The target is serine O-acetyltransferase from Alteromonas.

Target sequence: MIIQHVNRVYNGCVIGVNADFGEGFVIMHPIGVVINSKVKGGINITLESGVVMGDEKGMSPSLGSHIFIGAGAKVFGPITVGDNVKVGANAVVVKDVESNKTALGIPAKSK

Starting minibinder sequence: SSEDQENDLERFQQTPEGARLASAVQAALQAAEEAGEPNPEARRAVDRALIRLLPAFFEWRRRNQ

All structures here, and every gain, loss or lack of change in binding, are computational estimates rather than measurements.

## Candidate 1: F58V

F58V was predicted to impair binding. In the binder's third helix, F58 had rested against the target's E56 and F76, and with valine the model could no longer place the binder reliably. The smaller side chain probably could not replace the ring's reach and broad surface.

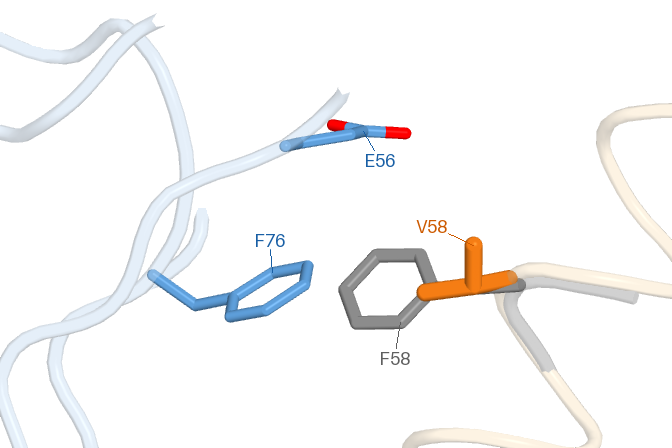
F58V beside target E56 and F76, with the old side chain gray, the new one orange and target residues blue. Throughout, dashed lines are the polar contacts of just the one model drawn; the text counts only contacts that most of the models share.

## Candidate 2: S2T and E10H

With S2T and E10H in the first helix, computed binding went down. S2 had touched target K95 and hydrogen-bonded to the D96 backbone, while E10 lay against target P107 and formed a salt bridge with K109. The new pose was uncertain. Losing the acid was a plausible cause, but the mutations were not separated.

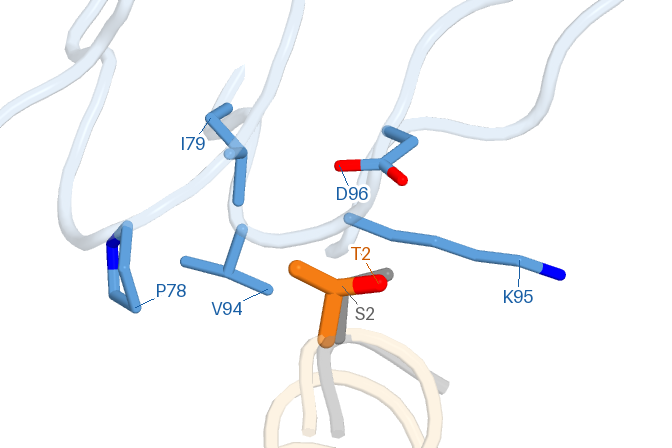
S2T with target P78, I79, V94, K95 and D96.

## Candidate 3: L9S and E10Q

The calculation disfavored L9S with E10Q and gave no dependable complex. Both original residues had leaned on target P107. Serine offers little nonpolar surface to a proline ring, and glutamine cannot form a salt bridge with target K109, so either could have contributed.

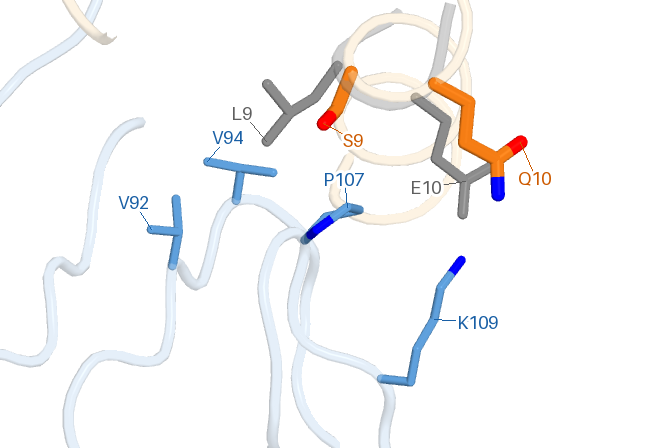
L9S and E10Q, overlaid on the earlier design's pose, near target V92, V94, P107 and K109.

## Candidate 4: D47N

D47N was predicted to bind worse, with no well-defined docking position. In the third helix, D47 had formed a salt bridge with K74 on a target strand. Asparagine is nearly the same size but neutral, suggesting that the charge itself mattered.

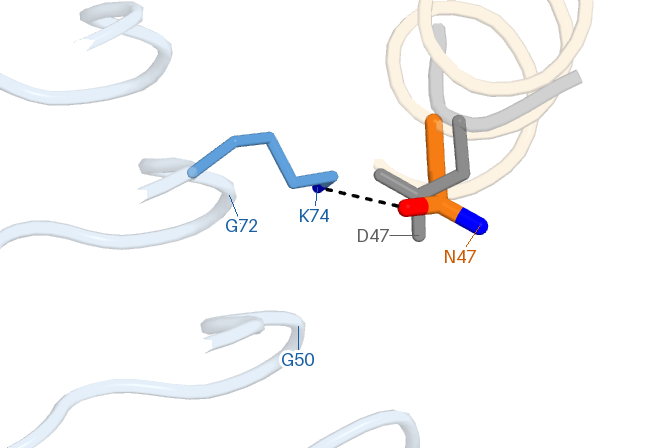
D47N with target G50, G72 and K74.

## Candidate 5: E10D and R43M

E10D with R43M was less likely to bind, by the model, and its placement was unreliable. Aspartate kept the charge E10 had offered target K109, but with less reach. Methionine lacked the polar tip with which R43, in the third helix, had hydrogen-bonded to target N90 while touching A71. Neither mutation could be singled out.

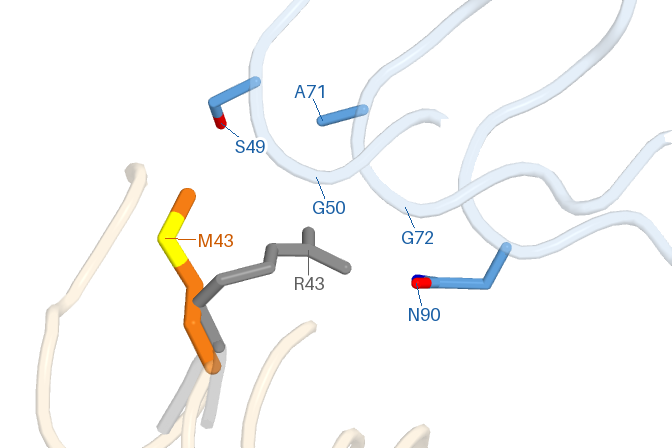
R43M, superimposed on the earlier design's pose, near target S49, G50, A71, G72 and N90.

## Candidate 6: R43Y

R43Y alone lowered computed binding, and the starting design remained the current lead. With no trustworthy pose, the cause was unclear. A bulky, rigid ring may have fitted poorly where the flexible arginine had met target A71 and N90, which would not mean that arginine was required.

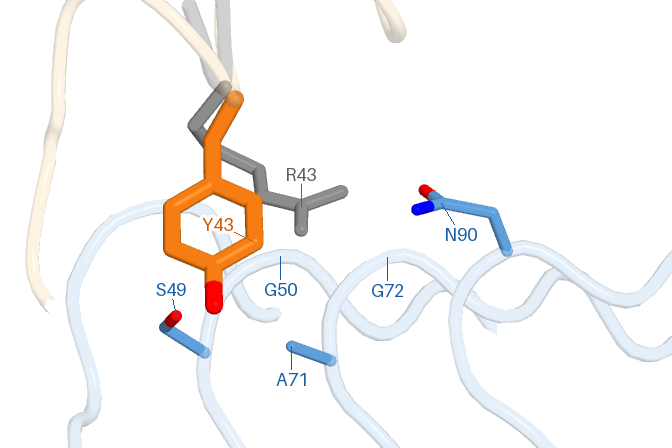
R43Y with target S49, G50, A71, G72 and N90.

## Candidate 7: E6Q and L54I

E6Q with L54I was predicted to bind far better and became the current lead. In the first helix, Q6 gave up glutamate's salt bridges to target K95 and K109, but still lay against both lysines and P107, and added a hydrogen bond to the A108 backbone. In the third helix, I54 kept leucine's contacts with target K74 and V92 and also reached F76.

A neutral residue at position 6, a better fit from the branched isoleucine, or both could have produced the gain.

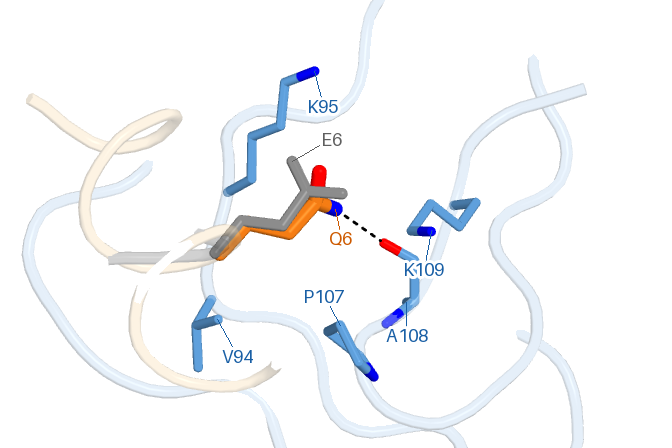
E6Q with target V94, K95, P107, A108 and K109.

## Candidate 8: Q6E and L9M

Computed binding fell with Q6E and L9M. M9 met target P107 as leucine had, but the restored E6 touched only K95, losing P107, K109 and the A108 hydrogen bond. Binder S2 and E3 also lost their contacts around target K95 and D96, although binder R61 gained a salt bridge with target E56. The start of the first helix appeared less well seated, and either mutation could have been responsible.

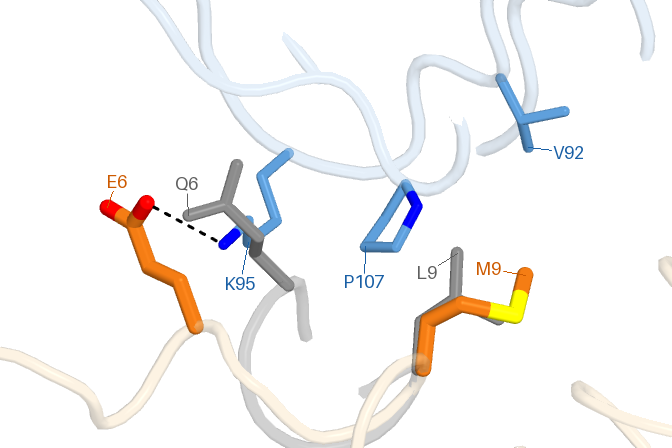
Q6E and L9M near target V92, K95 and P107, with the old binder overlaid on the new pose.

## Candidate 9: Q5R and R43E

The calculation favored Q5R with R43E, and both were carried forward. In the first helix, R5 kept glutamine's packing and backbone hydrogen bond with target V94, while its longer, positive side chain reached P78 and formed a salt bridge with E56. Binder R61 also paired with E56, though Q6 lost its bond to target A108.

E43 gave up arginine's hydrogen bonds to target A71 and N90 and only grazed S49, so those bonds were dispensable in this combination. The new contacts pointed toward R5 as the contributor, but it was not tested alone.

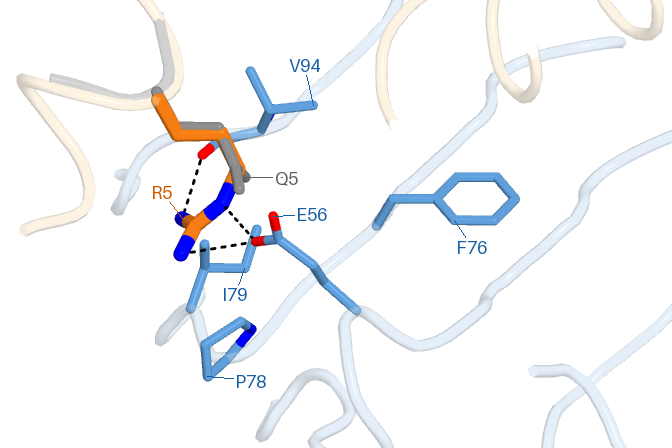
Q5R with target E56, F76, P78, I79 and V94.

## Candidate 10: S2D and Q6R

S2D with Q6R was predicted to impair binding severely, and the model found no convincing arrangement. S2 had bonded to the backbone of target D96, and Q6 had rested on target K95 and P107. Both mutations risked repulsion, putting an acid near D96 and an arginine near K95 and K109.

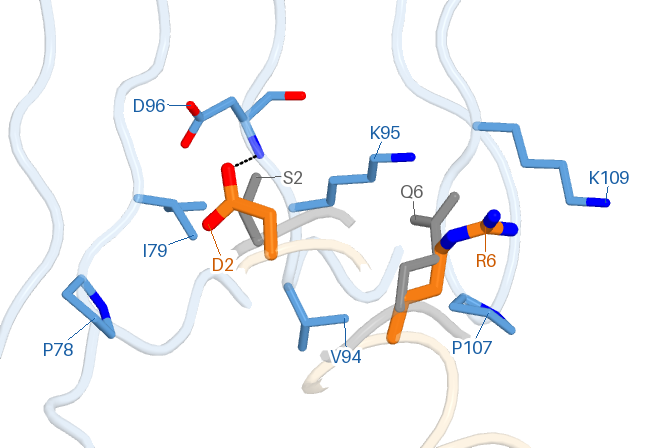
S2D and Q6R with target P78, I79, V94, K95, D96, P107 and K109.

## Candidate 11: Q13M

Q13M raised computed binding and joined the current lead. In the previous design, Q13 of the first helix had only skimmed target I106 and P107. Methionine settled against P107, probably because its flexible, nonpolar chain suited the proline ring. Binder Q6 also regained its hydrogen bond to target A108, while binder E3 stopped packing against target K95.

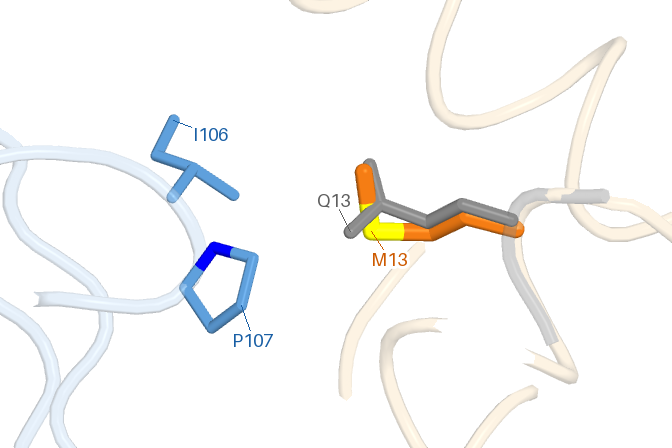
Q13M with target I106 and P107.

## Candidate 12: L50Q

The model rated L50Q less likely to bind. Binder L50, in the third helix, had lain against target K74 and N90. Glutamine still touched K74 and made hydrogen bonds to it and to the N90 backbone. These apparently did not repay the loss of nonpolar packing, perhaps because an amide must shed bound water to enter an interface.

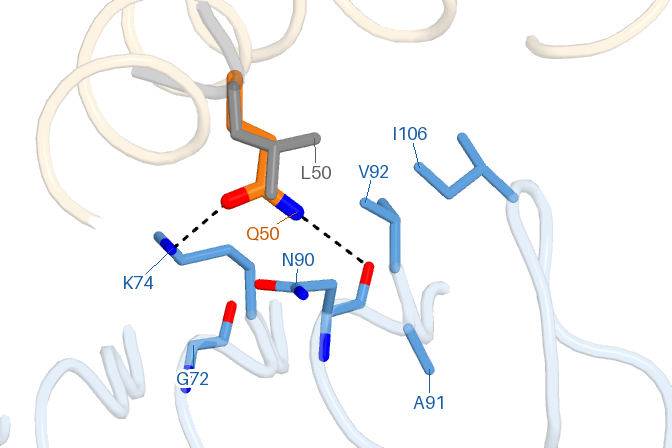
L50Q with target G72, K74, N90, A91, V92 and I106.

## Candidate 13: I51M

I51M was predicted to improve binding and was kept. In the third helix, isoleucine had hardly reached target K74, whereas the longer methionine lay against it. Lysine has a hydrocarbon stem beneath its charged tip, and covering more of that stem likely helped.

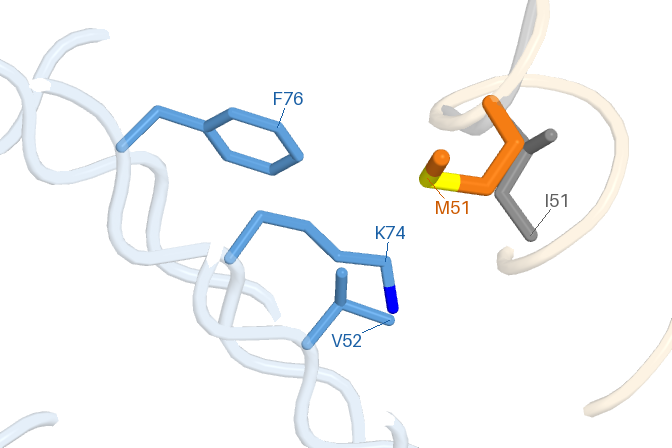
I51M with target V52, K74 and F76.

## Candidate 14: Q6L

Q6L left computed binding essentially unchanged, so the current lead retained glutamine. Leucine kept the contacts with target K95 and P107 and added K109, but lost the hydrogen bond to A108. That bond therefore seemed replaceable by packing, and an uncharged side chain of similar size may have been what mattered.

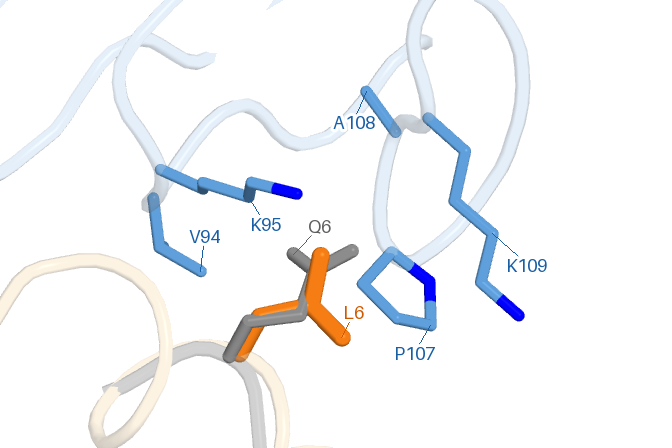
Q6L with target V94, K95, P107, A108 and K109.

## Candidate 15: R5V and V25M

Computed binding dropped sharply with R5V and V25M. V5 still touched target V94 but lost its backbone hydrogen bond, the P78 contact and the E56 salt bridge. Binder R61 also parted from target E56, and binder S2 lost a hydrogen bond to target D96. In the second helix, M25 packed against target I106, which valine had only brushed. Removing arginine seemed the likelier cause, though methionine could not be cleared.

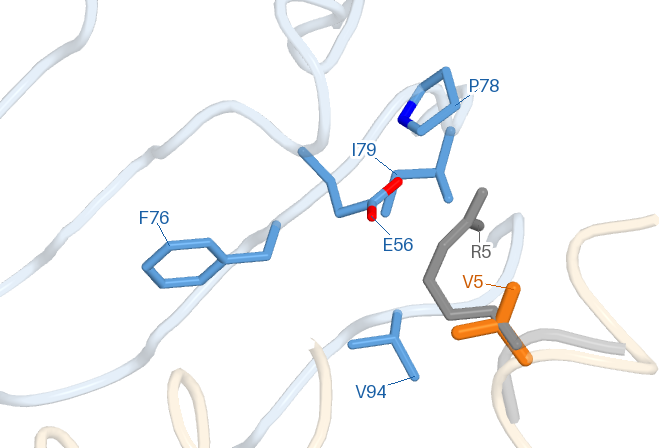
R5V with target E56, F76, P78, I79 and V94.

## Candidate 16: L53R and I54F

L53R with I54F was strongly disfavored by the calculation, and no reliable pose emerged. In the third helix, L53 had made only glancing contact with target I106, while I54 had sat against target K74, F76 and V92. Phenylalanine may have crowded that site, or arginine may have been unwelcome so near nonpolar I106.

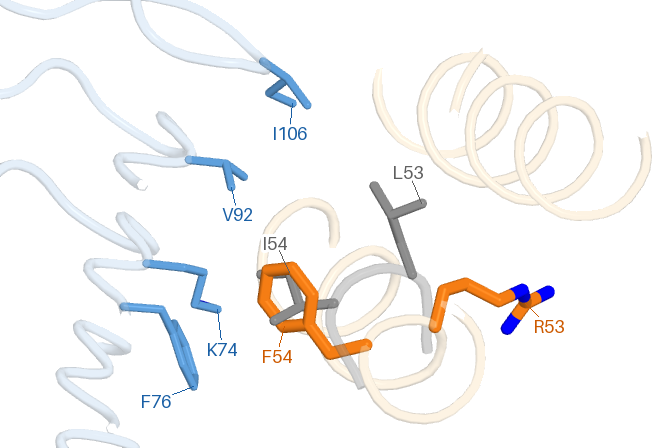
L53R and I54F, placed on the earlier design's pose, near target K74, F76, V92 and I106.

## The design and its interface

Candidate 13 was the best design overall, carrying Q5R, E6Q, Q13M, R43E, I51M and L54I. It was predicted to bind far better than the starting design, with a confidently modelled interface.

Final sequence: SSEDRQNDLERFMQTPEGARLASAVQAALQAAEEAGEPNPEAERAVDRALMRLIPAFFEWRRRNQ

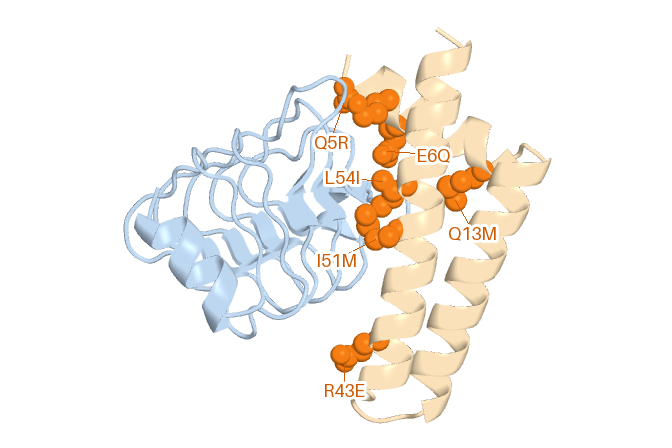
The whole final complex, with the target pale blue, the binder pale orange and side chains that differ from the start as orange spheres.

Along the binder's third helix, the predictions favored nonpolar cover over target K74, F76 and V92, with leucine at 50, methionine at 51, isoleucine at 54 and phenylalanine at 58. They also favored an acid at 47 to pair with the tip of K74. The arginine contacts at binder position 43 could be given up, although the variants with methionine or tyrosine there fared worse.

Along the first helix, the favored designs had arginine at 5, joining binder R61 at target E56, and neutral glutamine or leucine at 6. They covered target P107 with leucine at 9 and methionine at 13, and kept serine at 2 beside target D96 and glutamate at 10 for target K109. Most of these preferences came from paired mutations and were correspondingly less certain.

The clearest changes to avoid, by the model, were neutralizing binder D47, shrinking F58, placing tyrosine at 43 and trading the nonpolar packing of L50 for hydrogen bonds. Paired mutations also argued against a charge at 6, a short side chain at 5 and an aromatic ring at 54.